User: Which surface of the Yersinia putative flagellar protein LafD does this nanobody cover?

The target is: MSGLALIEQLNSDLSDVAEQRNWDRMPMINSHIDKLVAFLRQQYSVPPAVEQAMQQLQSRYQLVYQEALLHQMQLKESIAQLRQDQPGVAAYAAMAISAYQDMAQEEGRR

The starting binder is: EVQLVESGGGLVQPGGSLRLSCAASGFTLSRYSMAWFRQAPGKEREFVAESKNVGTITYGASVVGRFTMSRDDSKNTVYLQMNSLRAEDTAVYYCAAVPASNLFTLKRYWGQGTLVTVSS

Predicted complex (target, then binder):
Amino acid sequence: MSGLALIEQLNSDLSDVAEQRNWDRMPMINSHIDKLVAFLRQQYSVPPAVEQAMQQLQSRYQLVYQEALLHQMQLKESIAQLRQDQPGVAAYAAMAISAYQDMAQEEGRR
Amino acid sequence: EVQLVESGGGLVQPGGSLRLSCAASGFTLSRYSMAWFRQAPGKEREFVAESKNVGTITYGASVVGRFTMSRDDSKNTVYLQMNSLRAEDTAVYYCAAVPASNLFTLKRYWGQGTLVTVSS
Repeated sequence: MSGLALIEQLNSDLSDVAEQRNWDRMPMINSHIDKLVAFLRQQYSVPPAVEQAMQQLQSRYQLVYQEALLHQMQLKESIAQLRQDQPGVAAYAAMAISAYQDMAQEEGRR
Repeated sequence: EVQLVESGGGLVQPGGSLRLSCAASGFTLSRYSMAWFRQAPGKEREFVAESKNVGTITYGASVVGRFTMSRDDSKNTVYLQMNSLRAEDTAVYYCAAVPASNLFTLKRYWGQGTLVTVSS
């Protein structure tokens, strides 16, 4: 399987998301990882180089996922503060939390 | 301990049908992706079908349209309905399970296999 280039691209995408804090791109990255893993699972075995690269990707993904979770927690705290001060503004902020909760549930479902 | 036990294999004529079962114990199906693989004599074990713990069932190109995989969570069992069987479907069929808790997990638990022979 020639998946090493895709793994390298996913590592780069994860680094970009973390560096630029573009958390709205995490669902697309999760979808690509899910497809990659589904494809690899259709093979009885994978080359050791691919296996090693997947372990490295997993490590990077976990770090970025933890940063995304911290961001989600900070948003929830900010919305709680806005509800105390300005209830109408809190309605707009609640929509952002739904997007980040989708990212968190993608990891838990696996 | 995780165990997978396949059954339902046997001798069948070309064009016939068989239904394989895989009884799982030591875990709950809802937390696992389940798969069928097969190994013909002298060949590598090959993918047949996968049922993710939520949603999608995917089939290998050689069996799509002829085989149907299903799961019954209440019986902790997955099934493979094999229709329009051909001589090239002759193989030992293996059930496999992967925990869904890790997006990156590739390693599987395996059953012992059940033999399907398609011969006229």

Reply: It covers a largely helical face, with hydrophobic Ile33, Leu40, Met54, Leu57 and Tyr61 near charged Asp34 and Arg41, plus a loop carrying Tyr44 and the terminal Arg110. The binder's CDR3 places Leu103, Phe104 and Leu106 on the hydrophobic residues, while its framework rests on target Gln42 and Tyr44.

All structures here, and every gain, loss or tie, are computed estimates and not measurements. Numbering runs sequentially along each chain, without an antibody scheme. Each mutant is compared with the template, the best design so far.

User: What happens with V98I and A100Q in CDR3?

Reply: The pair is predicted to be harmless, leaving the template as it is. Ile98 lies against target Arg41 as valine does, and Gln100 loses alanine's faint contact with target Arg110. Target Arg41 trades a hydrogen bond to the backbone of binder Thr105 for a salt bridge with binder Glu50, and nears binder Lys52, with no net benefit.

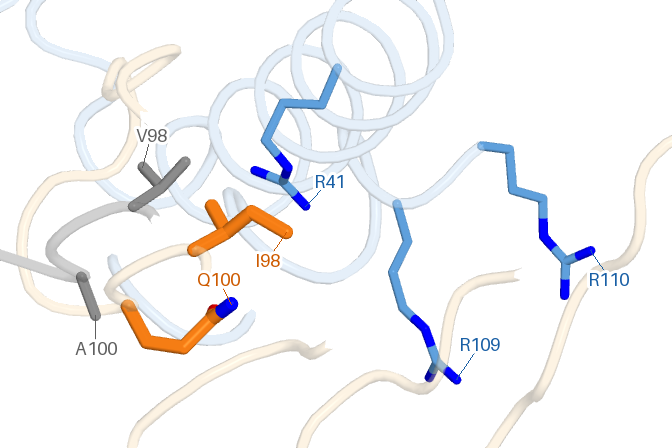
A100Q and V98I near target Arg41, Arg109 and Arg110, with old side chains gray, new ones orange and target residues blue. Only one of the repeated predictions is pictured each time, with dashes for its possible hydrogen bonds; a bond that most other predictions lack is treated as absent in the text.

User: And V98K with L106Y, both in CDR3?

Reply: The calculation strongly disfavors this mutant. In the template, Val98 contacts target Arg41 and Leu106 contacts target Leu40, but the mutant has no reliable placement. A lysine beside that arginine could be repelled, though the two changes cannot be separated.

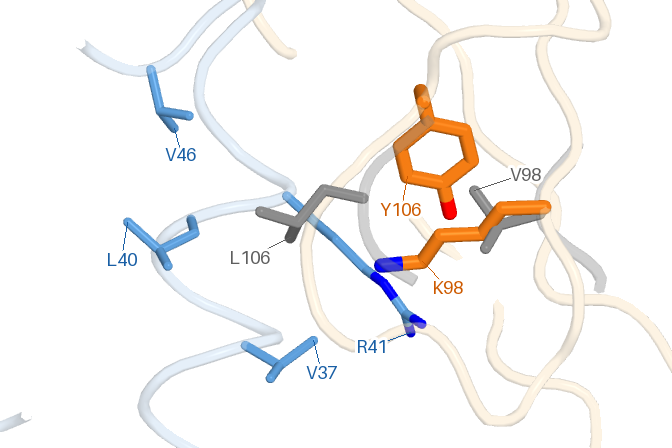
L106Y and V98K, overlaid on the template's pose, near target Leu40 and Arg41.

User: How about S33N in CDR1 with T58K in CDR2?

Reply: They are predicted to be harmless and are not kept. Asn33 only grazes target Arg41, as serine does. Lys58 brushes target Ala38 as well as threonine's neighbor, Gln42. Such light contacts probably count for little.

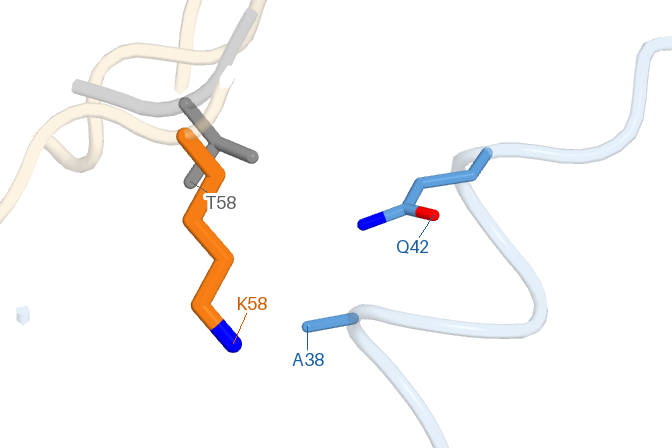
T58K near target Ala38 and Gln42.

User: What do N53D in CDR2 and L106W do?

Reply: The calculation neither favors nor disfavors them, so the template stays. Position 53 has no lasting target contact either way. Trp106 extends leucine's contact with target Leu40 to Val37, Arg41 and Met54. A large ring evidently fits, but more contact brings this mutant no gain.

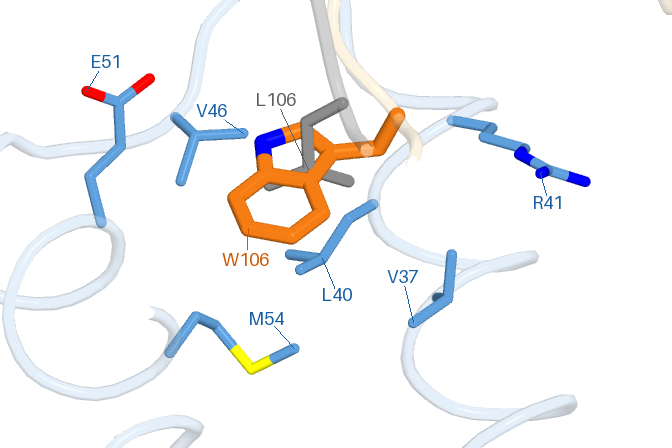
L106W among target Val37, Leu40, Arg41 and Met54.

User: What about the charge reversal K52E in CDR2?

Reply: It is predicted to be harmless, without displacing the template. Lysine's salt bridge with target Asp34 gives way to two neighboring negative charges. The contacts would suggest a penalty, so this bridge apparently contributes little.

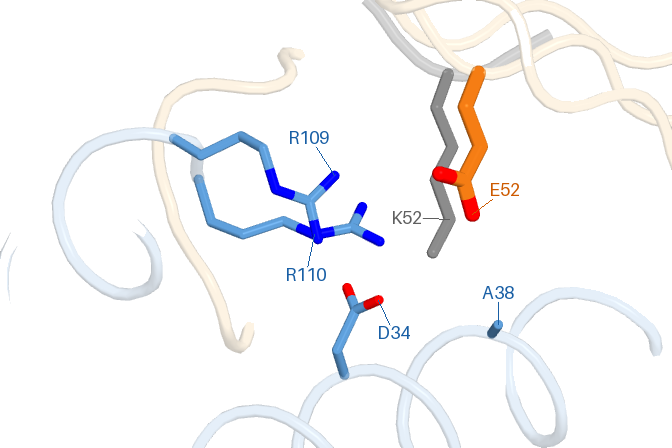
K52E beside target Asp34.

User: And R108G, late in CDR3?

Reply: This change is predicted to be very harmful. Arg108 lies against target Arg41 and hydrogen-bonds to its backbone, whereas the glycine mutant finds no dependable pose. Glycine allows many backbone conformations, so it may loosen the loop that presents the hydrophobic side chains.

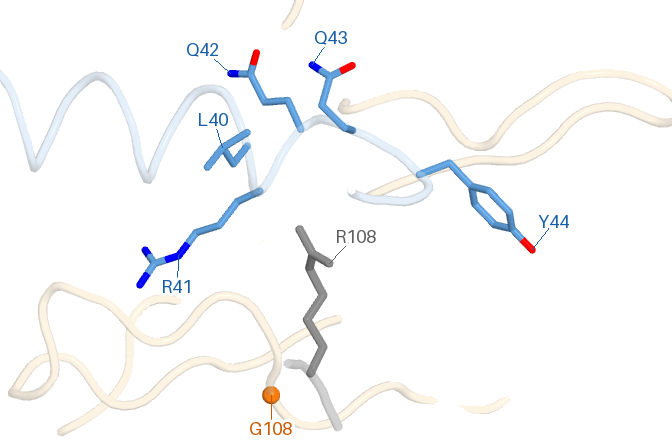
R108G near target Arg41 and Tyr44.

User: What comes of K52G with S101I in CDR3?

Reply: The predicted effect is harmless, and the template is unchanged. Gly52 gives up the bridge to target Asp34, while Ile101 skims target Arg110 just as serine does. Again the bridge looks dispensable.

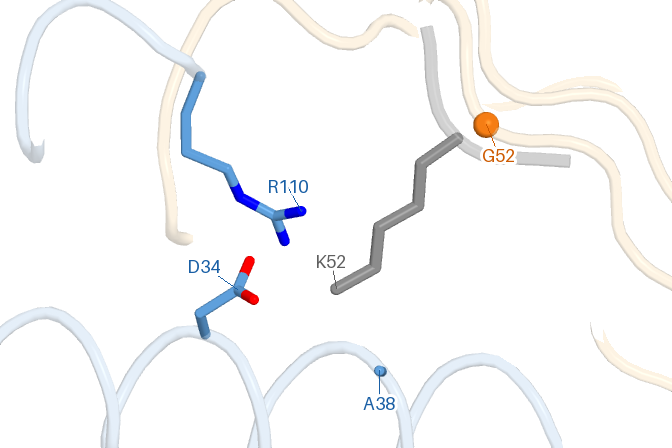
K52G near target Asp34.

User: How does A100L fare?

Reply: It is predicted to be helpful and enters the template. Like alanine, Leu100 hardly meets target Arg110. Elsewhere, target Arg41 loses its bond to binder Thr105, pairs with binder Glu50, contacts Leu106 and approaches Lys52. Much of that also happens in the neutral V98I and A100Q mutant, so the contacts do not clearly explain the gain.

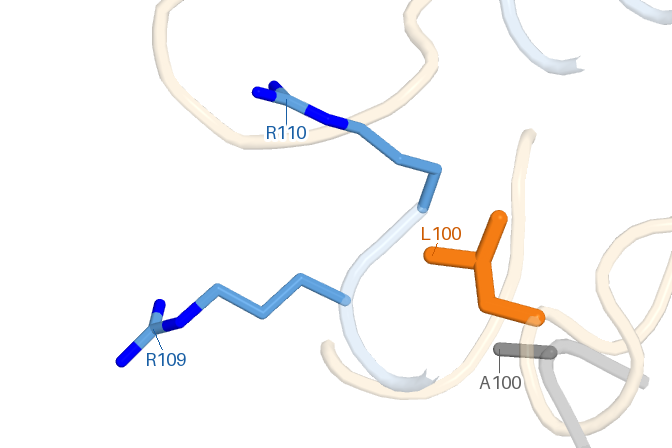
A100L near target Arg109 and Arg110.

User: What about E50D in CDR2 with L106Y?

Reply: The calculation favors the pair, and both are carried forward. The shorter Asp50 loses the salt bridge with target Arg41 and only grazes target Gln42. Tyr106 keeps leucine's contacts with target Leu40 and Arg41 and adds Val46. The ring may cover this patch better, although neither change is isolated. Tyrosine's fit here also points suspicion at V98K in the earlier pair.

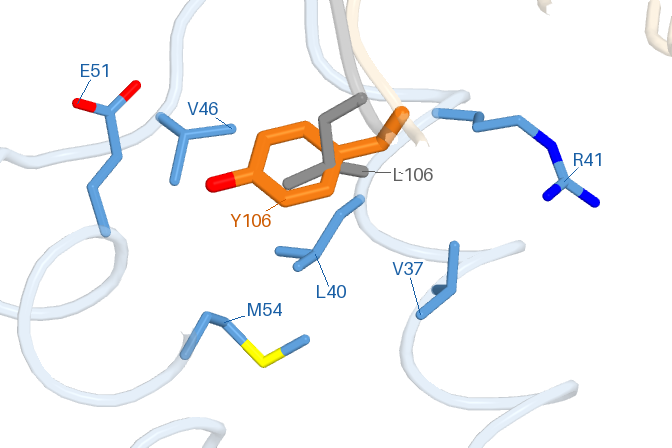
L106Y among target Leu40, Arg41 and Val46.

User: And L100F with Y106F?

Reply: Together they are predicted to be very harmful. Phe100 remains peripheral, brushing target Arg109 in addition to Arg41 and Arg110. Phe106 keeps target Leu40 and Val46 but exchanges Arg41 for Glu51 and Met54, and binder Lys52 no longer lies near that arginine. Either the missing hydroxyl or the bulk at 100 could be responsible.

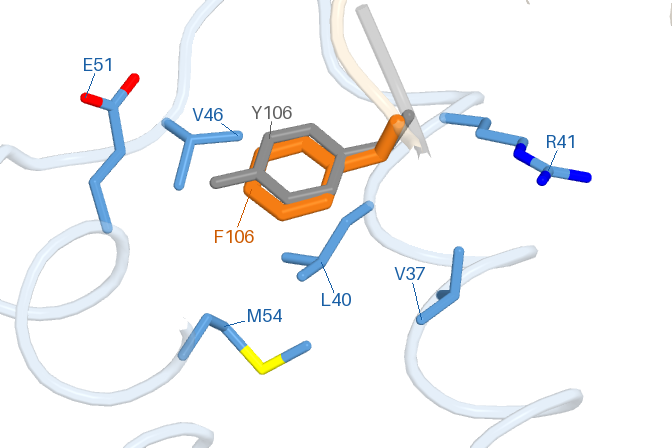
Y106F among target Leu40, Arg41, Val46, Glu51 and Met54.

User: What do K52S and Y106T do?

Reply: They are strongly disfavored by the calculation. Ser52 loses the bridge to target Asp34, and Thr106 retains target Leu40 and Val46 but not Arg41. Binder Leu103 also comes away from target Ile33, Asp34 and Tyr61. Since position 52 tolerates other changes, the small threonine is the likelier cause.

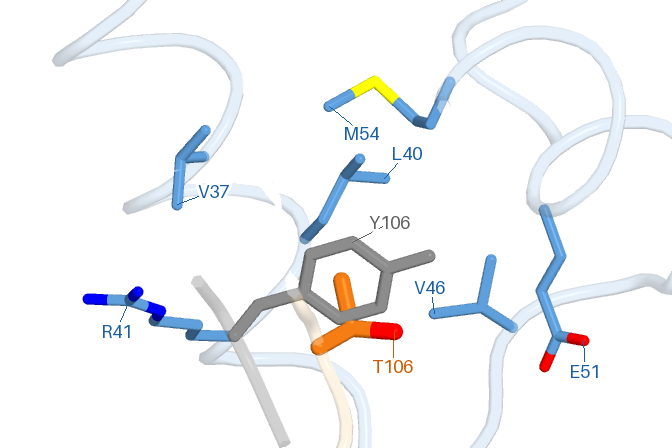
Y106T near target Leu40, Arg41 and Val46.

User: How about L100T alone?

Reply: The prediction is that it is harmful. Leucine's light contacts with target Arg41 and Arg110 disappear. That seems too little to explain the loss, but a small, branched polar residue may support the loop less well.

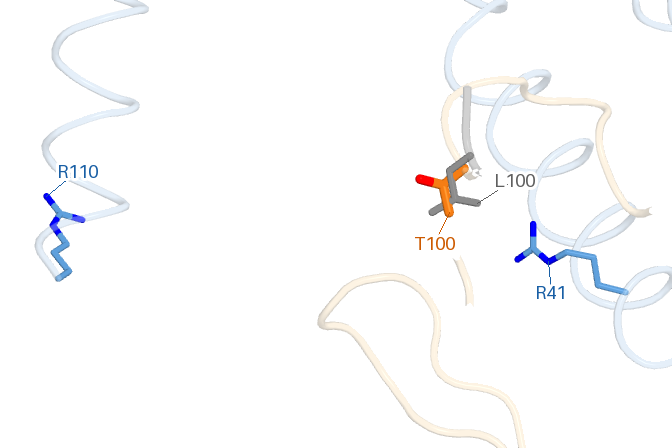
L100T near target Arg41 and Arg110.

User: What happens with D50E and R108P?

Reply: This mutant is favored by the calculation and becomes the template. The restored Glu50 forms a salt bridge with target Arg41 and a hydrogen bond with Gln42, which aspartate only grazes. Pro108 has no lasting target contact, giving up arginine's packing on target Tyr44 and its bonds to the backbone of Arg41, Gln43 and Tyr44. Those contacts are thus not essential here. Proline may stiffen the loop where glycine loosens it, but the gain could come from either change.

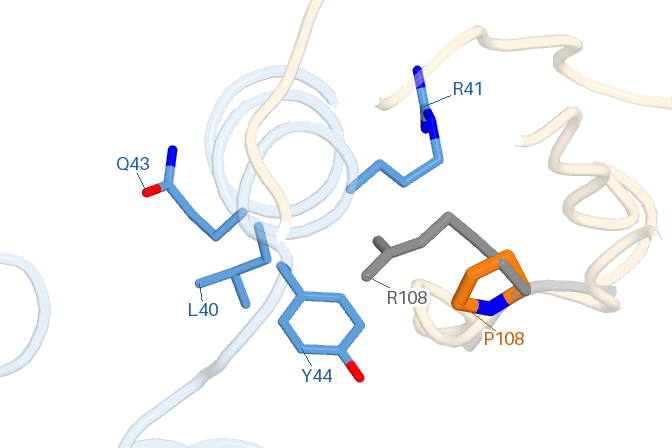
R108P near target Arg41, Gln43 and Tyr44.

User: And Y106S?

Reply: It is predicted to be highly harmful. Tyr106 now contacts target Leu40, Arg41, Val46 and Met54, and with serine no reliable complex emerges. Serine keeps a hydroxyl but probably lacks the bulk to cover this mostly hydrophobic patch.

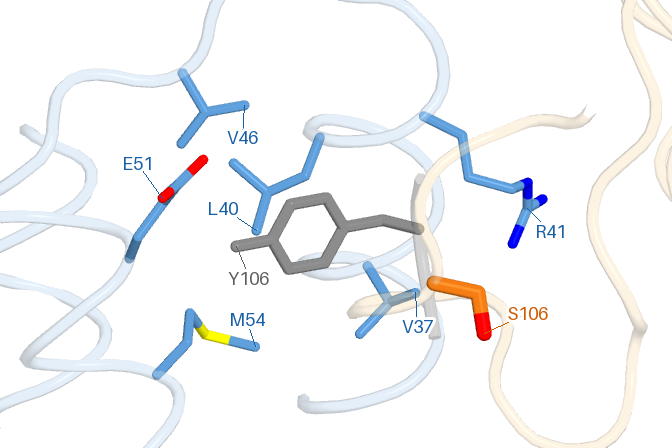
Y106S, overlaid on the template's pose, near target Leu40, Arg41, Val46 and Met54.

User: What does K52R do?

Reply: It comes out as harmless in the prediction, and lysine stays. Arginine preserves the bridge to target Asp34 and the proximity to target Arg41, while also nearing Arg110. With both charges nearby, attraction and repulsion may roughly offset each other.

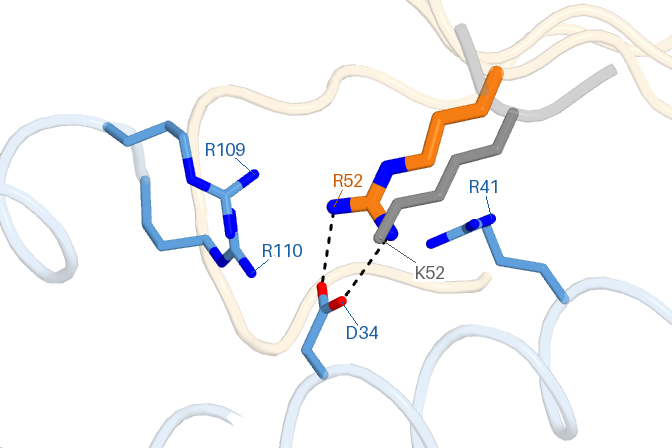
K52R among target Asp34, Arg41 and Arg110.

User: How do L100V and S101R fare?

Reply: The calculation disfavors them. Val100 brushes target Arg109 instead of Arg41 and Arg110. Arg101 loses serine's backbone-to-backbone hydrogen bond with target Arg110. A positive charge may suit this arginine-bearing tail poorly, or valine may share threonine's drawback at 100.

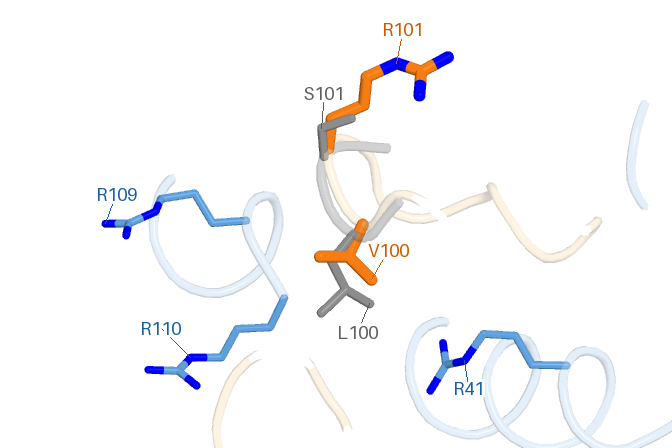
S101R and L100V near target Arg41, Arg109 and Arg110.

User: What about V98I with N102D in CDR3?

Reply: The pair is predicted to be very harmful. Ile98 still lies against target Arg41, while Asp102 keeps asparagine's faint contact with target Arg110 but not Gln58. Binder Ser33 loses its hydrogen bond and packing with target Arg41, and binder Phe37 leaves target Gln43. Isoleucine is tolerated in an earlier mutant, which casts suspicion on aspartate, though on a different template.

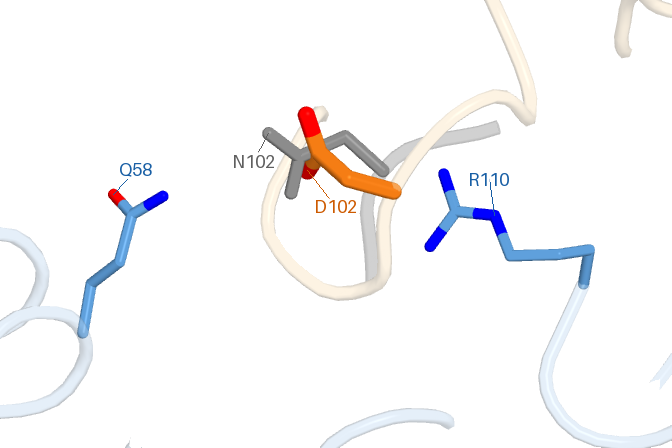
N102D near target Gln58 and Arg110.

User: And F104L with T105V, also in CDR3?

Reply: These are heavily disfavored by the calculation. Leu104 keeps target Ile33, Leu57, Gln58 and Tyr61 and gains a backbone hydrogen bond to Gln58, but loses Met54. Val105 still grazes target Val37 but not Arg41, which binder Tyr106 also leaves, while binder Leu103 picks up target Asn30. Leucine may underfill the ring's site, or threonine's hydroxyl may help shape the loop.

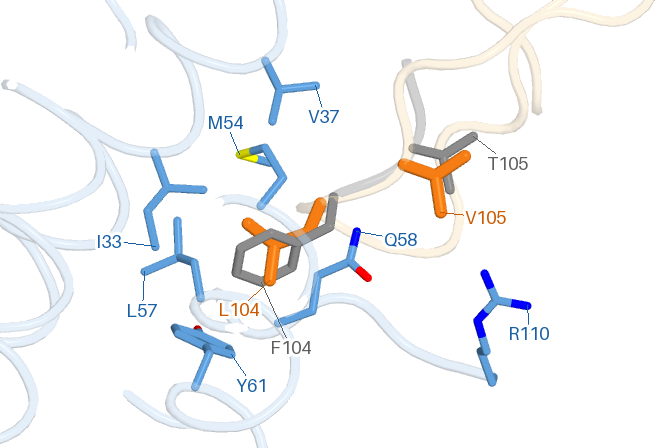
F104L and T105V near target Ile33, Val37, Met54, Leu57, Gln58 and Tyr61.

User: What comes of N102Q with Y106D?

Reply: They are predicted to be severely harmful. The mutant has no trustworthy pose to compare with Asn102's light contacts or Tyr106's broad packing. A small charged residue against target Leu40, Val46 and Met54 is the likelier problem, given the serine result.

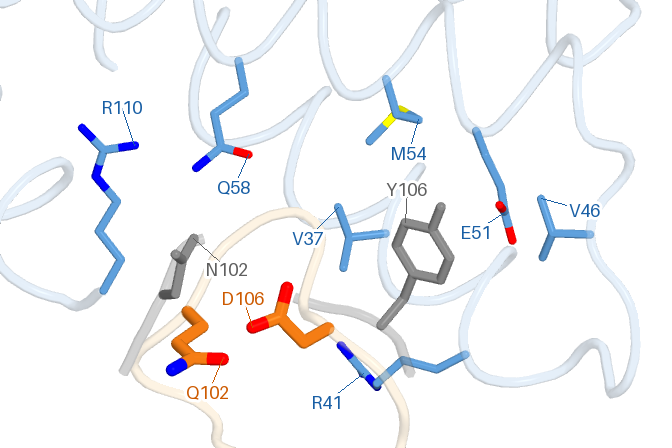
Y106D and N102Q, overlaid on the template's pose, near target Val46, Met54 and Gln58.

User: Which design is best overall?

Reply: The template carrying A100L, L106Y and R108P, with Glu50 back as at the start, is predicted to be far better than the starting binder, with a confidently modelled interface.

Its sequence is: EVQLVESGGGLVQPGGSLRLSCAASGFTLSRYSMAWFRQAPGKEREFVAESKNVGTITYGASVVGRFTMSRDDSKNTVYLQMNSLRAEDTAVYYCAAVPLSNLFTYKPYWGQGTLVTVSS

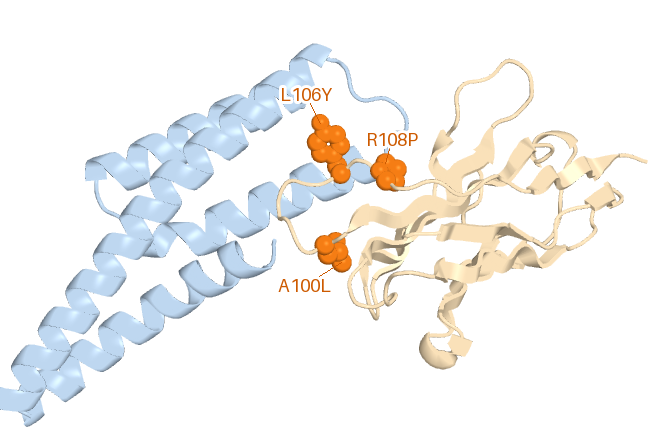
The final complex, with the target pale blue, the binder pale orange and side chains that differ from the start as orange spheres.

User: So what does this target want from a binder?

Reply: The predictions favor large hydrophobic side chains on CDR3. Tyr106 covers target Leu40, Arg41, Val46 and Met54, Phe104 sits among target Ile33, Met54, Leu57, Gln58 and Tyr61, and Leu103 lies alongside. Binder Ser33, Glu50 and Val98 surround target Arg41 with a hydrogen bond, an opposite charge and nonpolar packing. Framework Phe37, Arg45, Phe47 and Trp110 cover target Gln42 to Tyr44, and binder Lys107 pairs with target Glu51, though none of these is varied.

The calculation also favors leucine at binder position 100 and, together with Glu50, proline at 108, perhaps for loop shape. Position 52 is permissive despite its salt bridge. It argues against small polar or acidic residues at 106, glycine at 108 and threonine at 100. On evidence from paired changes only, it also warns against Lys98, Arg101, Asp102 and a smaller residue at 104.